# A nanobody at the helix of ribosomal protein bS6

An arginine near the end of a helix sits in the middle of this site, where all three binding loops of a nanobody meet it. The target is the small ribosomal subunit protein bS6 from Actinomycetota.

Target sequence: MRPYEIVVILDAHLEEAAVQAVINRTGELLSASGGQLTRADKWGKRRLAYEIDHRSEGYYLLMEVSVEPDAVSELDRSLRLTEGVVRHKIVRMPEHSGARAARPRADEPALAGPEHTE

Starting nanobody: DVQLVESGGGLVQPGGSLRLSCAYSGSISDIYIMDWYRQAPGKERELVAGISSGDFLPADSTNYADSVKGRFTISRDSAKNTVYLQMNSLKPEDTAVYYCNARFKRGGRLHSYWGQGTQVTVSS

Computed backbone of the complex, before any changes:
Amino acid sequence: MRPYEIVVILDAHLEEAAVQAVINRTGELLSASGGQLTRADKWGKRRLAYEIDHRSEGYYLLMEVSVEPDAVSELDRSLRLTEGVVRHKIVRMPEHSGARAARPRADEPALAGPEHTE
Amino acid sequence: DVQLVESGGGLVQPGGSLRLSCAYSGSISDIYIMDWYRQAPGKERELVAGISSGDFLPADSTNYADSVKGRFTISRDSAKNTVYLQMNSLKPEDTAVYYCNARFKRGGRLHSYWGQGTQVTVSS
Repeated sequence: MRPYEIVVILDAHLEEAAVQAVINRTGELLSASGGQLTRADKWGKRRLAYEIDHRSEGYYLLMEVSVEPDAVSELDRSLRLTEGVVRHKIVRMPEHSGARAARPRADEPALAGPEHTE
Repeated sequence: DVQLVESGGGLVQPGGSLRLSCAYSGSISDIYIMDWYRQAPGKERELVAGISSGDFLPADSTNYADSVKGRFTISRDSAKNTVYLQMNSLKPEDTAVYYCNARFKRGGRLHSYWGQGTQVTVSS
């Protein structure tokens, strides 16, 4: 099991129930794969650093998960198929060596394209 | 609006190889899934292999049906807007119409497009 951080940008107009459904679905997927959703942090609406799909705002959801690396592709696929999820990024967290990944800032969206951006 | 065109199907002997291509045109999101499905006569359409673009890992993420794992390889060439399915060690049970599927989100809405299919026949 490896720790991962998932940054999800949701449609800013989603109701709380839809946000919670994303969290619940992620937890169900992880349980089926022997993993665990260890933290879910509803950061809320934030202004985006740049426009995504003609949007200037998004609802940020941050999750920490423990999952086998081989199962991460299924989690990624699930998020891509979930309506209301505008962007997501899954980052492998450092092991517990005293350093943790910094919380994403509002000016660093969760997504970069397949080619290098700049 | 996205269009998909499959090619590379044909008749091949057991143990042989084929490479399928799925060329896509139109505007798709940076975050997309390209899948190969197949449907044999009288059977339901089943997922064969998928490839996800995006920035999750340095490389694309792939997945395979158990029945093809180790024999089939999915890949993409983003410069050519093409996804490939390399099929090795073909068996008669691989005989089917193979379909390319593209799914992506735009503004949070899921879009899904299918090609018309290409026939693969594995027979002695």

That arginine is the target's R80, flanked by R77 and L81. Numbering is sequential along each chain, with no antibody scheme. Every structure and effect here is derived from computational predictions, and none is measured. Each design is built on, and compared with, the best one so far, called the template.

## The rim of the site and the patch at L81

In the model, does F56E/R103N tighten or loosen the complex? F56, in CDR2, grazes the target's I90, while R103, in CDR3, rests on the target's L81 with its positive charge near R77. The predicted complex tightens, and this design becomes the template. E56 lies against the target's H88, and N103 keeps the L81 contact. Relief of repulsion from R77 is a plausible reason, though either mutation could be responsible.

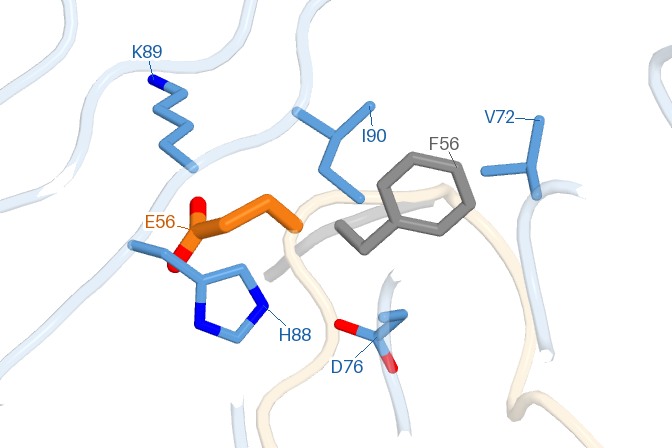
F56E beside the target's H88, K89 and I90, with the old side chain gray, the new one orange and target residues blue. Dashes in these pictures mark polar contacts in a single prediction; only those that persist from model to model count as bonds in the text.

Is predicted binding impaired by Y32W/L110V? Y32, in CDR1, only brushes the target's R80, and L110, in CDR3, lies on L81 and hydrogen-bonds through its backbone to E83. Not at all: it is enhanced, and both mutations join the template. The backbone of W32 now bonds to R80, while V110 keeps the earlier contacts and also nestles against E83. Either could give a closer fit.

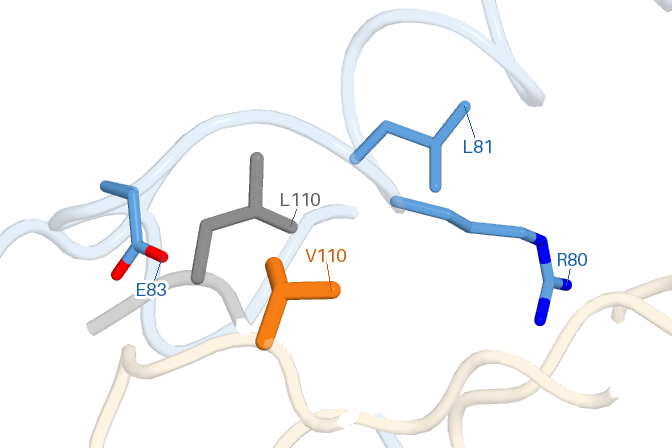
L110V with the target's R80, L81 and E83.

## CDR2 and the charged face of the helix

Is G54N/D55K a predicted improvement or a regression? In CDR2, G54 skims the target's R80 and D55 has no consistent partner. A large regression. N54 presses on R80, K55 finds no steady contact, and the binder's S52 loses its own contact with R80. The asparagine may crowd this corner, or the lysine may be unwelcome near so many arginines.

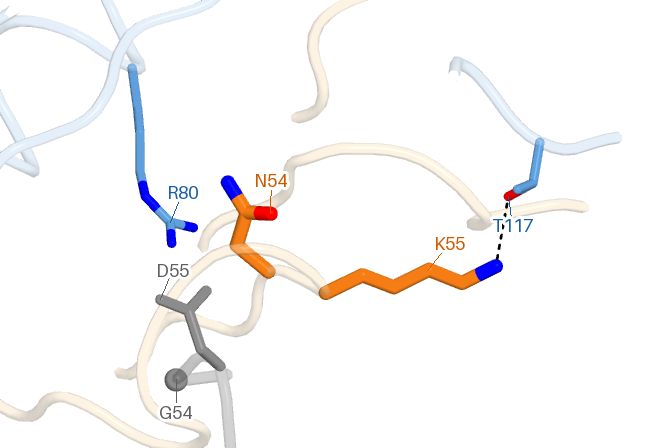
G54N/D55K with the target's R80 and T117, the old binder laid onto the new pose.

Where does D35Y/G54W belong: stronger, weaker or unchanged in predicted binding? D35, in CDR1, forms a salt bridge with the target's R77, and G54 lies just beside R80. Much weaker, and the model cannot place the binder with confidence. Tyrosine gives up the charge pairing and tryptophan needs far more room than glycine, so either could be the cause.

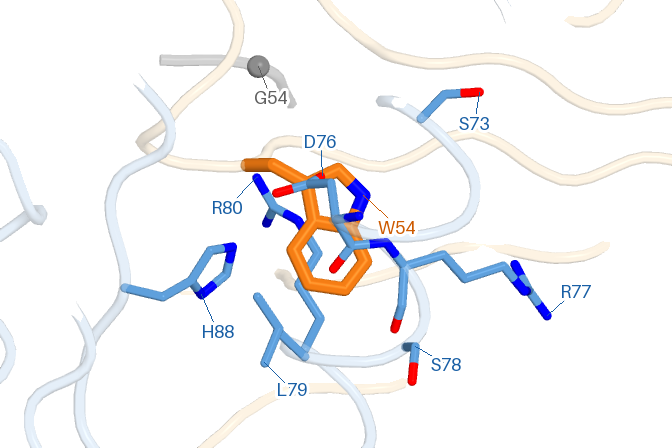
G54W near the target's D76, R77 and R80, the variant laid onto the template's pose.

Could N103D/R109A boost affinity? In CDR3, N103 sits on the target's L81 and R109 has a glancing contact with E83. No, predicted affinity falls sharply, leaving no reliable pose. An acid may be costly to shield from water against a leucine, and alanine removes any attraction to E83, but the two effects cannot be separated.

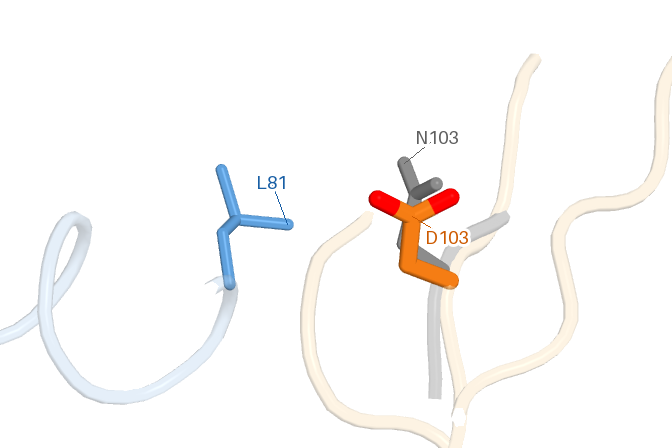
N103D beside the target's L81, the variant laid onto the template's pose.

## The end of the helix and its flank

Does K105L tighten or loosen the modelled complex? K105, in CDR3, lies along the target's R80 and hydrogen-bonds to the backbone of L79, R80, T82 and V85. It loosens it greatly, and no convincing arrangement emerges. Backbone carbonyls are left exposed where a helix ends, and a lysine's charged amine suits them well. Leucine has no donor to offer, which probably explains the loss.

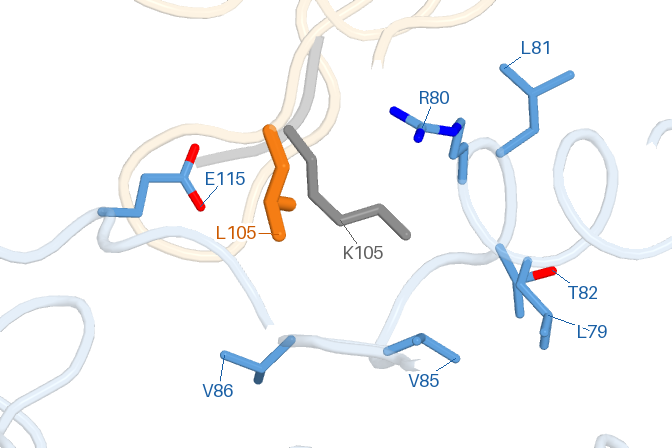
K105L among the target's L79, R80, T82 and V85, the variant laid onto the template's pose.

Does I33A impair predicted binding? I33, in CDR1, packs against the target's R77, R80 and L81. Yes, severely, and the binder's position becomes uncertain. The leucine and the hydrocarbon stems of the arginines make a greasy surface, and alanine's methyl group is presumably too small to cover it.

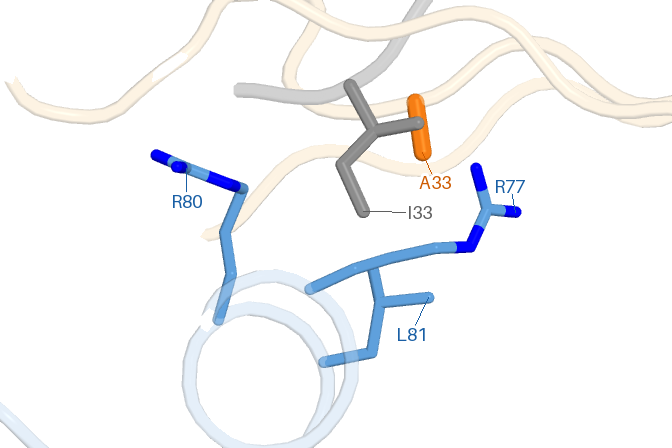
I33A with the target's R77, R80 and L81.

Should we expect D35I/K105I to be a step forward or back? D35 pairs with the target's R77, and K105 bonds to the backbone at the helix end. A long step back in predicted binding, with no dependable pose. Isoleucine can reproduce neither polar interaction. Since replacing K105 alone can do this much damage, we learn little about D35.

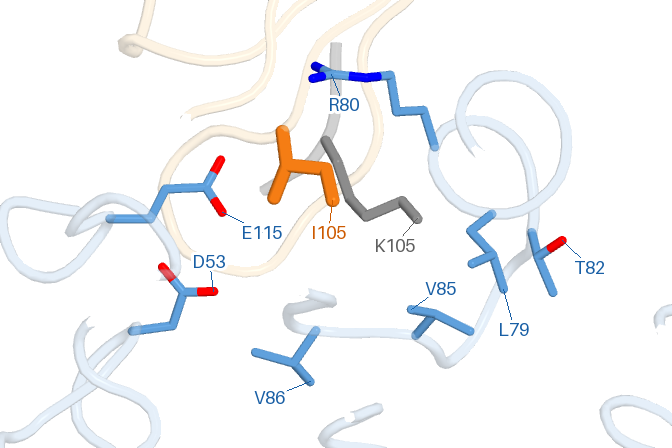
K105I near the target's L79, R80, T82 and V85, the variant laid onto the template's pose.

How should we class I33M/S53R: a stronger predicted binder, a weaker one, or no change? I33 covers the target's R77, R80 and L81, and S53, in CDR2, bonds to R80 through its backbone. A weaker one. R53 keeps that bond and gains a salt bridge to the target's E118, and the binder's framework residue L47 now meets R77. M33, however, touches the arginines and misses L81. The new contacts may not repay that loss, although the arginine mutation could carry its own cost.

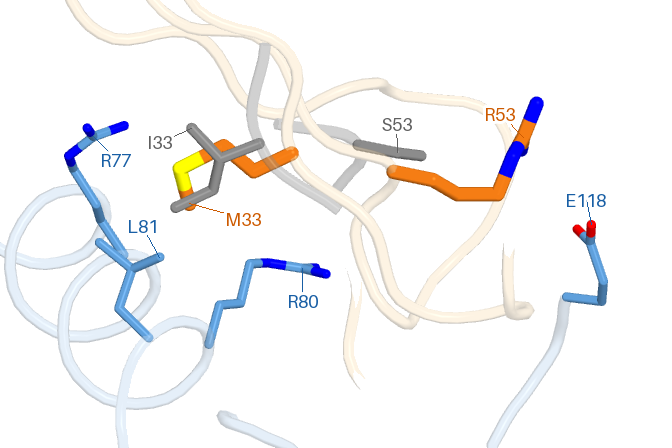
I33M/S53R with the target's R77, R80, L81 and E118.

Might S52D/R106D raise affinity? S52, in CDR2, rests against the target's R80, and R106, in CDR3, lightly touches the target's D53. No, the prediction is far poorer and gives no trustworthy pose. An aspartate beside R80 looks attractive, but the target's acidic D76 is also nearby, and D106 could be repelled by the target's D53. Either mutation may be at fault.

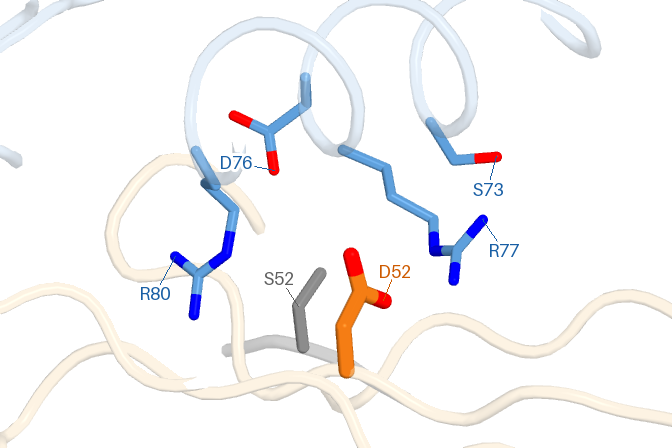
S52D with the target's S73, D76, R77 and R80.

Is the modelled complex tighter or looser with K105M? The lysine runs along the target's R80 to reach the backbone of L79, R80, T82 and V85. Much looser, with the binder's placement unresolved. Methionine is long and flexible like lysine but has no amine, which suggests that shape alone is insufficient here.

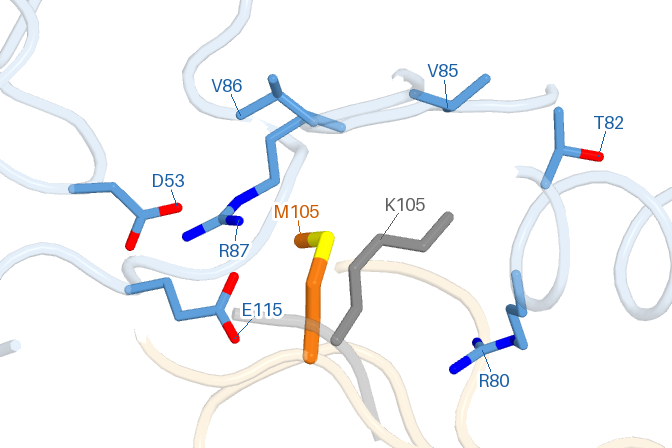
K105M near the target's R80, T82 and V85, the variant laid onto the template's pose.

Does predicted binding suffer with S29R/D35P? S29, in CDR1, has no regular contact with the target, while D35 holds its salt bridge to R77. Yes, badly, and the model settles on no credible pose. Proline removes the charge and may distort the binder's strand, making it the likelier culprit, though R29 is not tested alone.

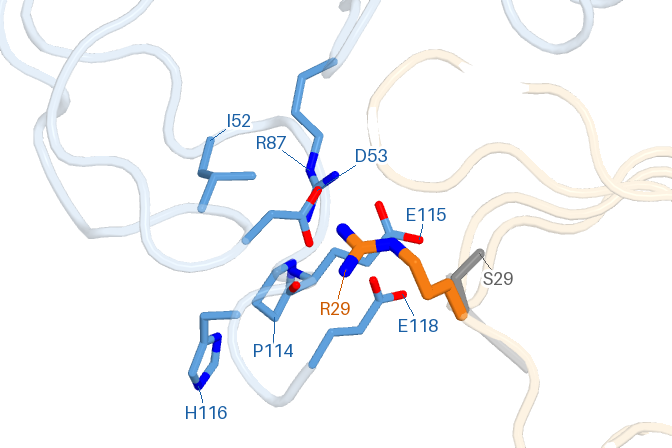
S29R near the target's R87, E115 and E118, the variant laid onto the template's pose.

Is K105N an improvement or a regression in the model? Again the starting point is a lysine that packs on the target's R80 and bonds to the backbone around it. A regression, though milder than with the hydrophobic replacements. N105 still bonds to the backbone of R80, T82 and V85, but loses L79 and the packing on R80. A polar donor seems to preserve the pose, with lysine's reach and charge probably adding the rest.

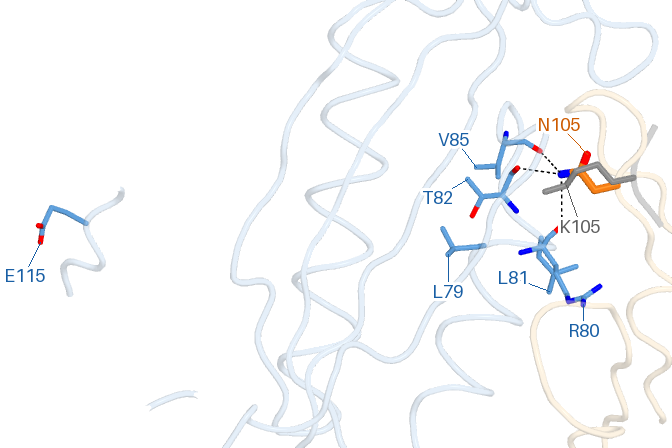
K105N with the target's L79, R80, T82 and V85.

## Either side of L81

Does I33V make a stronger predicted binder, a weaker one, or an equal one? The isoleucine spans the target's R77, R80 and L81. A stronger one, and it becomes the template. V33 gives up R77 but keeps R80 and L81, and the binder's D30 gains a salt bridge with the target's R87. Valine may be large enough to cover the patch, unlike alanine, yet compact enough to let CDR1 settle more favorably.

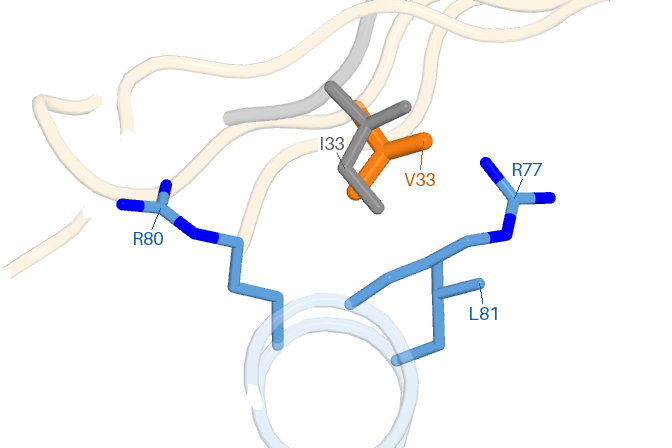
I33V with the target's R77, R80 and L81.

Could V110N strengthen binding? V110 packs on the target's L81 and E83, and its backbone bonds to E83. No, predicted binding drops steeply. N110 keeps the L81 contact and the E83 bond, and even adds a hydrogen bond to the backbone of L81, but it no longer packs on E83. Elsewhere, the binder's D30, W32 and K105 lose their bonds to the target's R87, R80 and L79, respectively. The polar side chain appears to shift the whole binder, costing more than it gains.

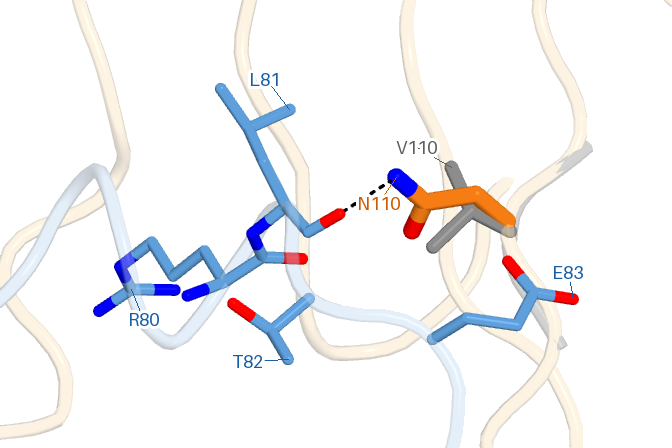
V110N with the target's R80, L81, T82 and E83.

Does E56F/V110L, which restores two starting residues, tighten or loosen the modelled complex? E56 now only grazes the target's Y4, I90 and R92, while V110 sits on L81 and E83. It loosens it. F56 packs on I90, and L110 keeps L81 and the backbone bond but loses the packing on E83. The salt bridge from the binder's D30 to the target's R87 also disappears. The result fits a preference for valine at 110, but position 56 may contribute.

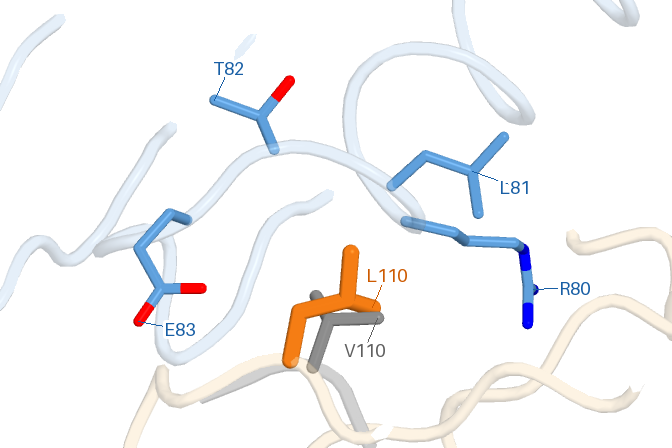
V110L with the target's R80, L81, T82 and E83.

## CDR1 and the target's tail

Is predicted binding harmed by S29E/D30Q? In CDR1, S29 has no steady partner, and D30 pairs with the target's R87. Yes, it is impaired. Q30 lies against the target's C-terminal E118 instead, E29 brings a like charge close to that same residue, and the binder's S61 picks up a contact with the target's S73. The lost salt bridge, the added repulsion or both could account for it.

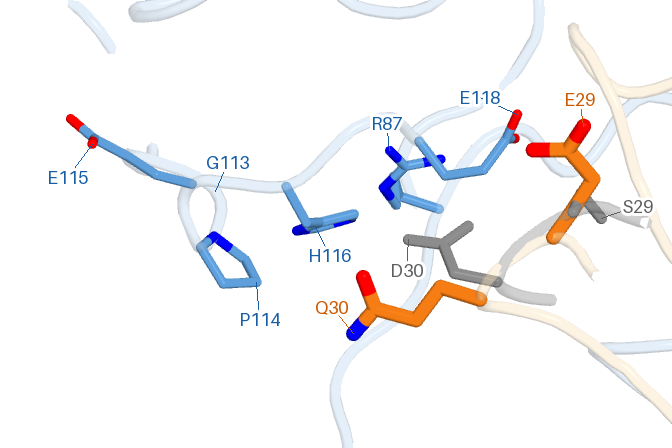
S29E/D30Q with the target's R87, E115 and E118.

## The interface as a whole

The best design carries Y32W/I33V/F56E/R103N/L110V. It is predicted to bind far better than the starting nanobody, although confidence in its interface is only moderate.

Final nanobody: DVQLVESGGGLVQPGGSLRLSCAYSGSISDIWVMDWYRQAPGKERELVAGISSGDELPADSTNYADSVKGRFTISRDSAKNTVYLQMNSLKPEDTAVYYCNANFKRGGRVHSYWGQGTQVTVSS

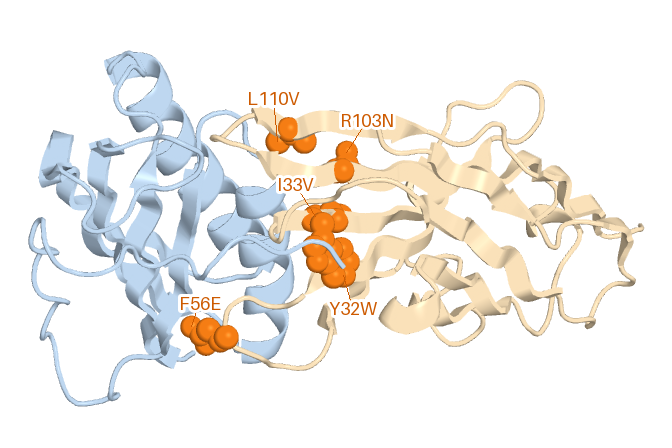
The whole final complex, with the target pale blue, the binder pale orange and side chains that differ from the start as orange spheres.

What does this target want from a binder? The predictions favor, most clearly, a lysine at binder position 105 to bond to the backbone at the end of the target's helix. Asparagine is a partial substitute, and hydrophobic residues fare much worse. They also favor compact, branched hydrophobic side chains against the target's L81, with valine the best tried at both 33 and 110. Avoid alanine at 33 and asparagine at 110.

Around that core, the favored design pairs the binder's D35 and D30 with the target's R77 and R87, and keeps a neutral N103 beside L81. It surrounds R80 with I31, S52 and the backbones of W32 and S53. Added bulk at G54 and acids at 52 or 103 appear only in much poorer designs. These preferences, like those for W32 and E56, rest on paired mutations and are less certain. Finally, the predictions give little reason to chase a new hydrogen bond or salt bridge if the fit around the target's R80 and L81 is disturbed in exchange.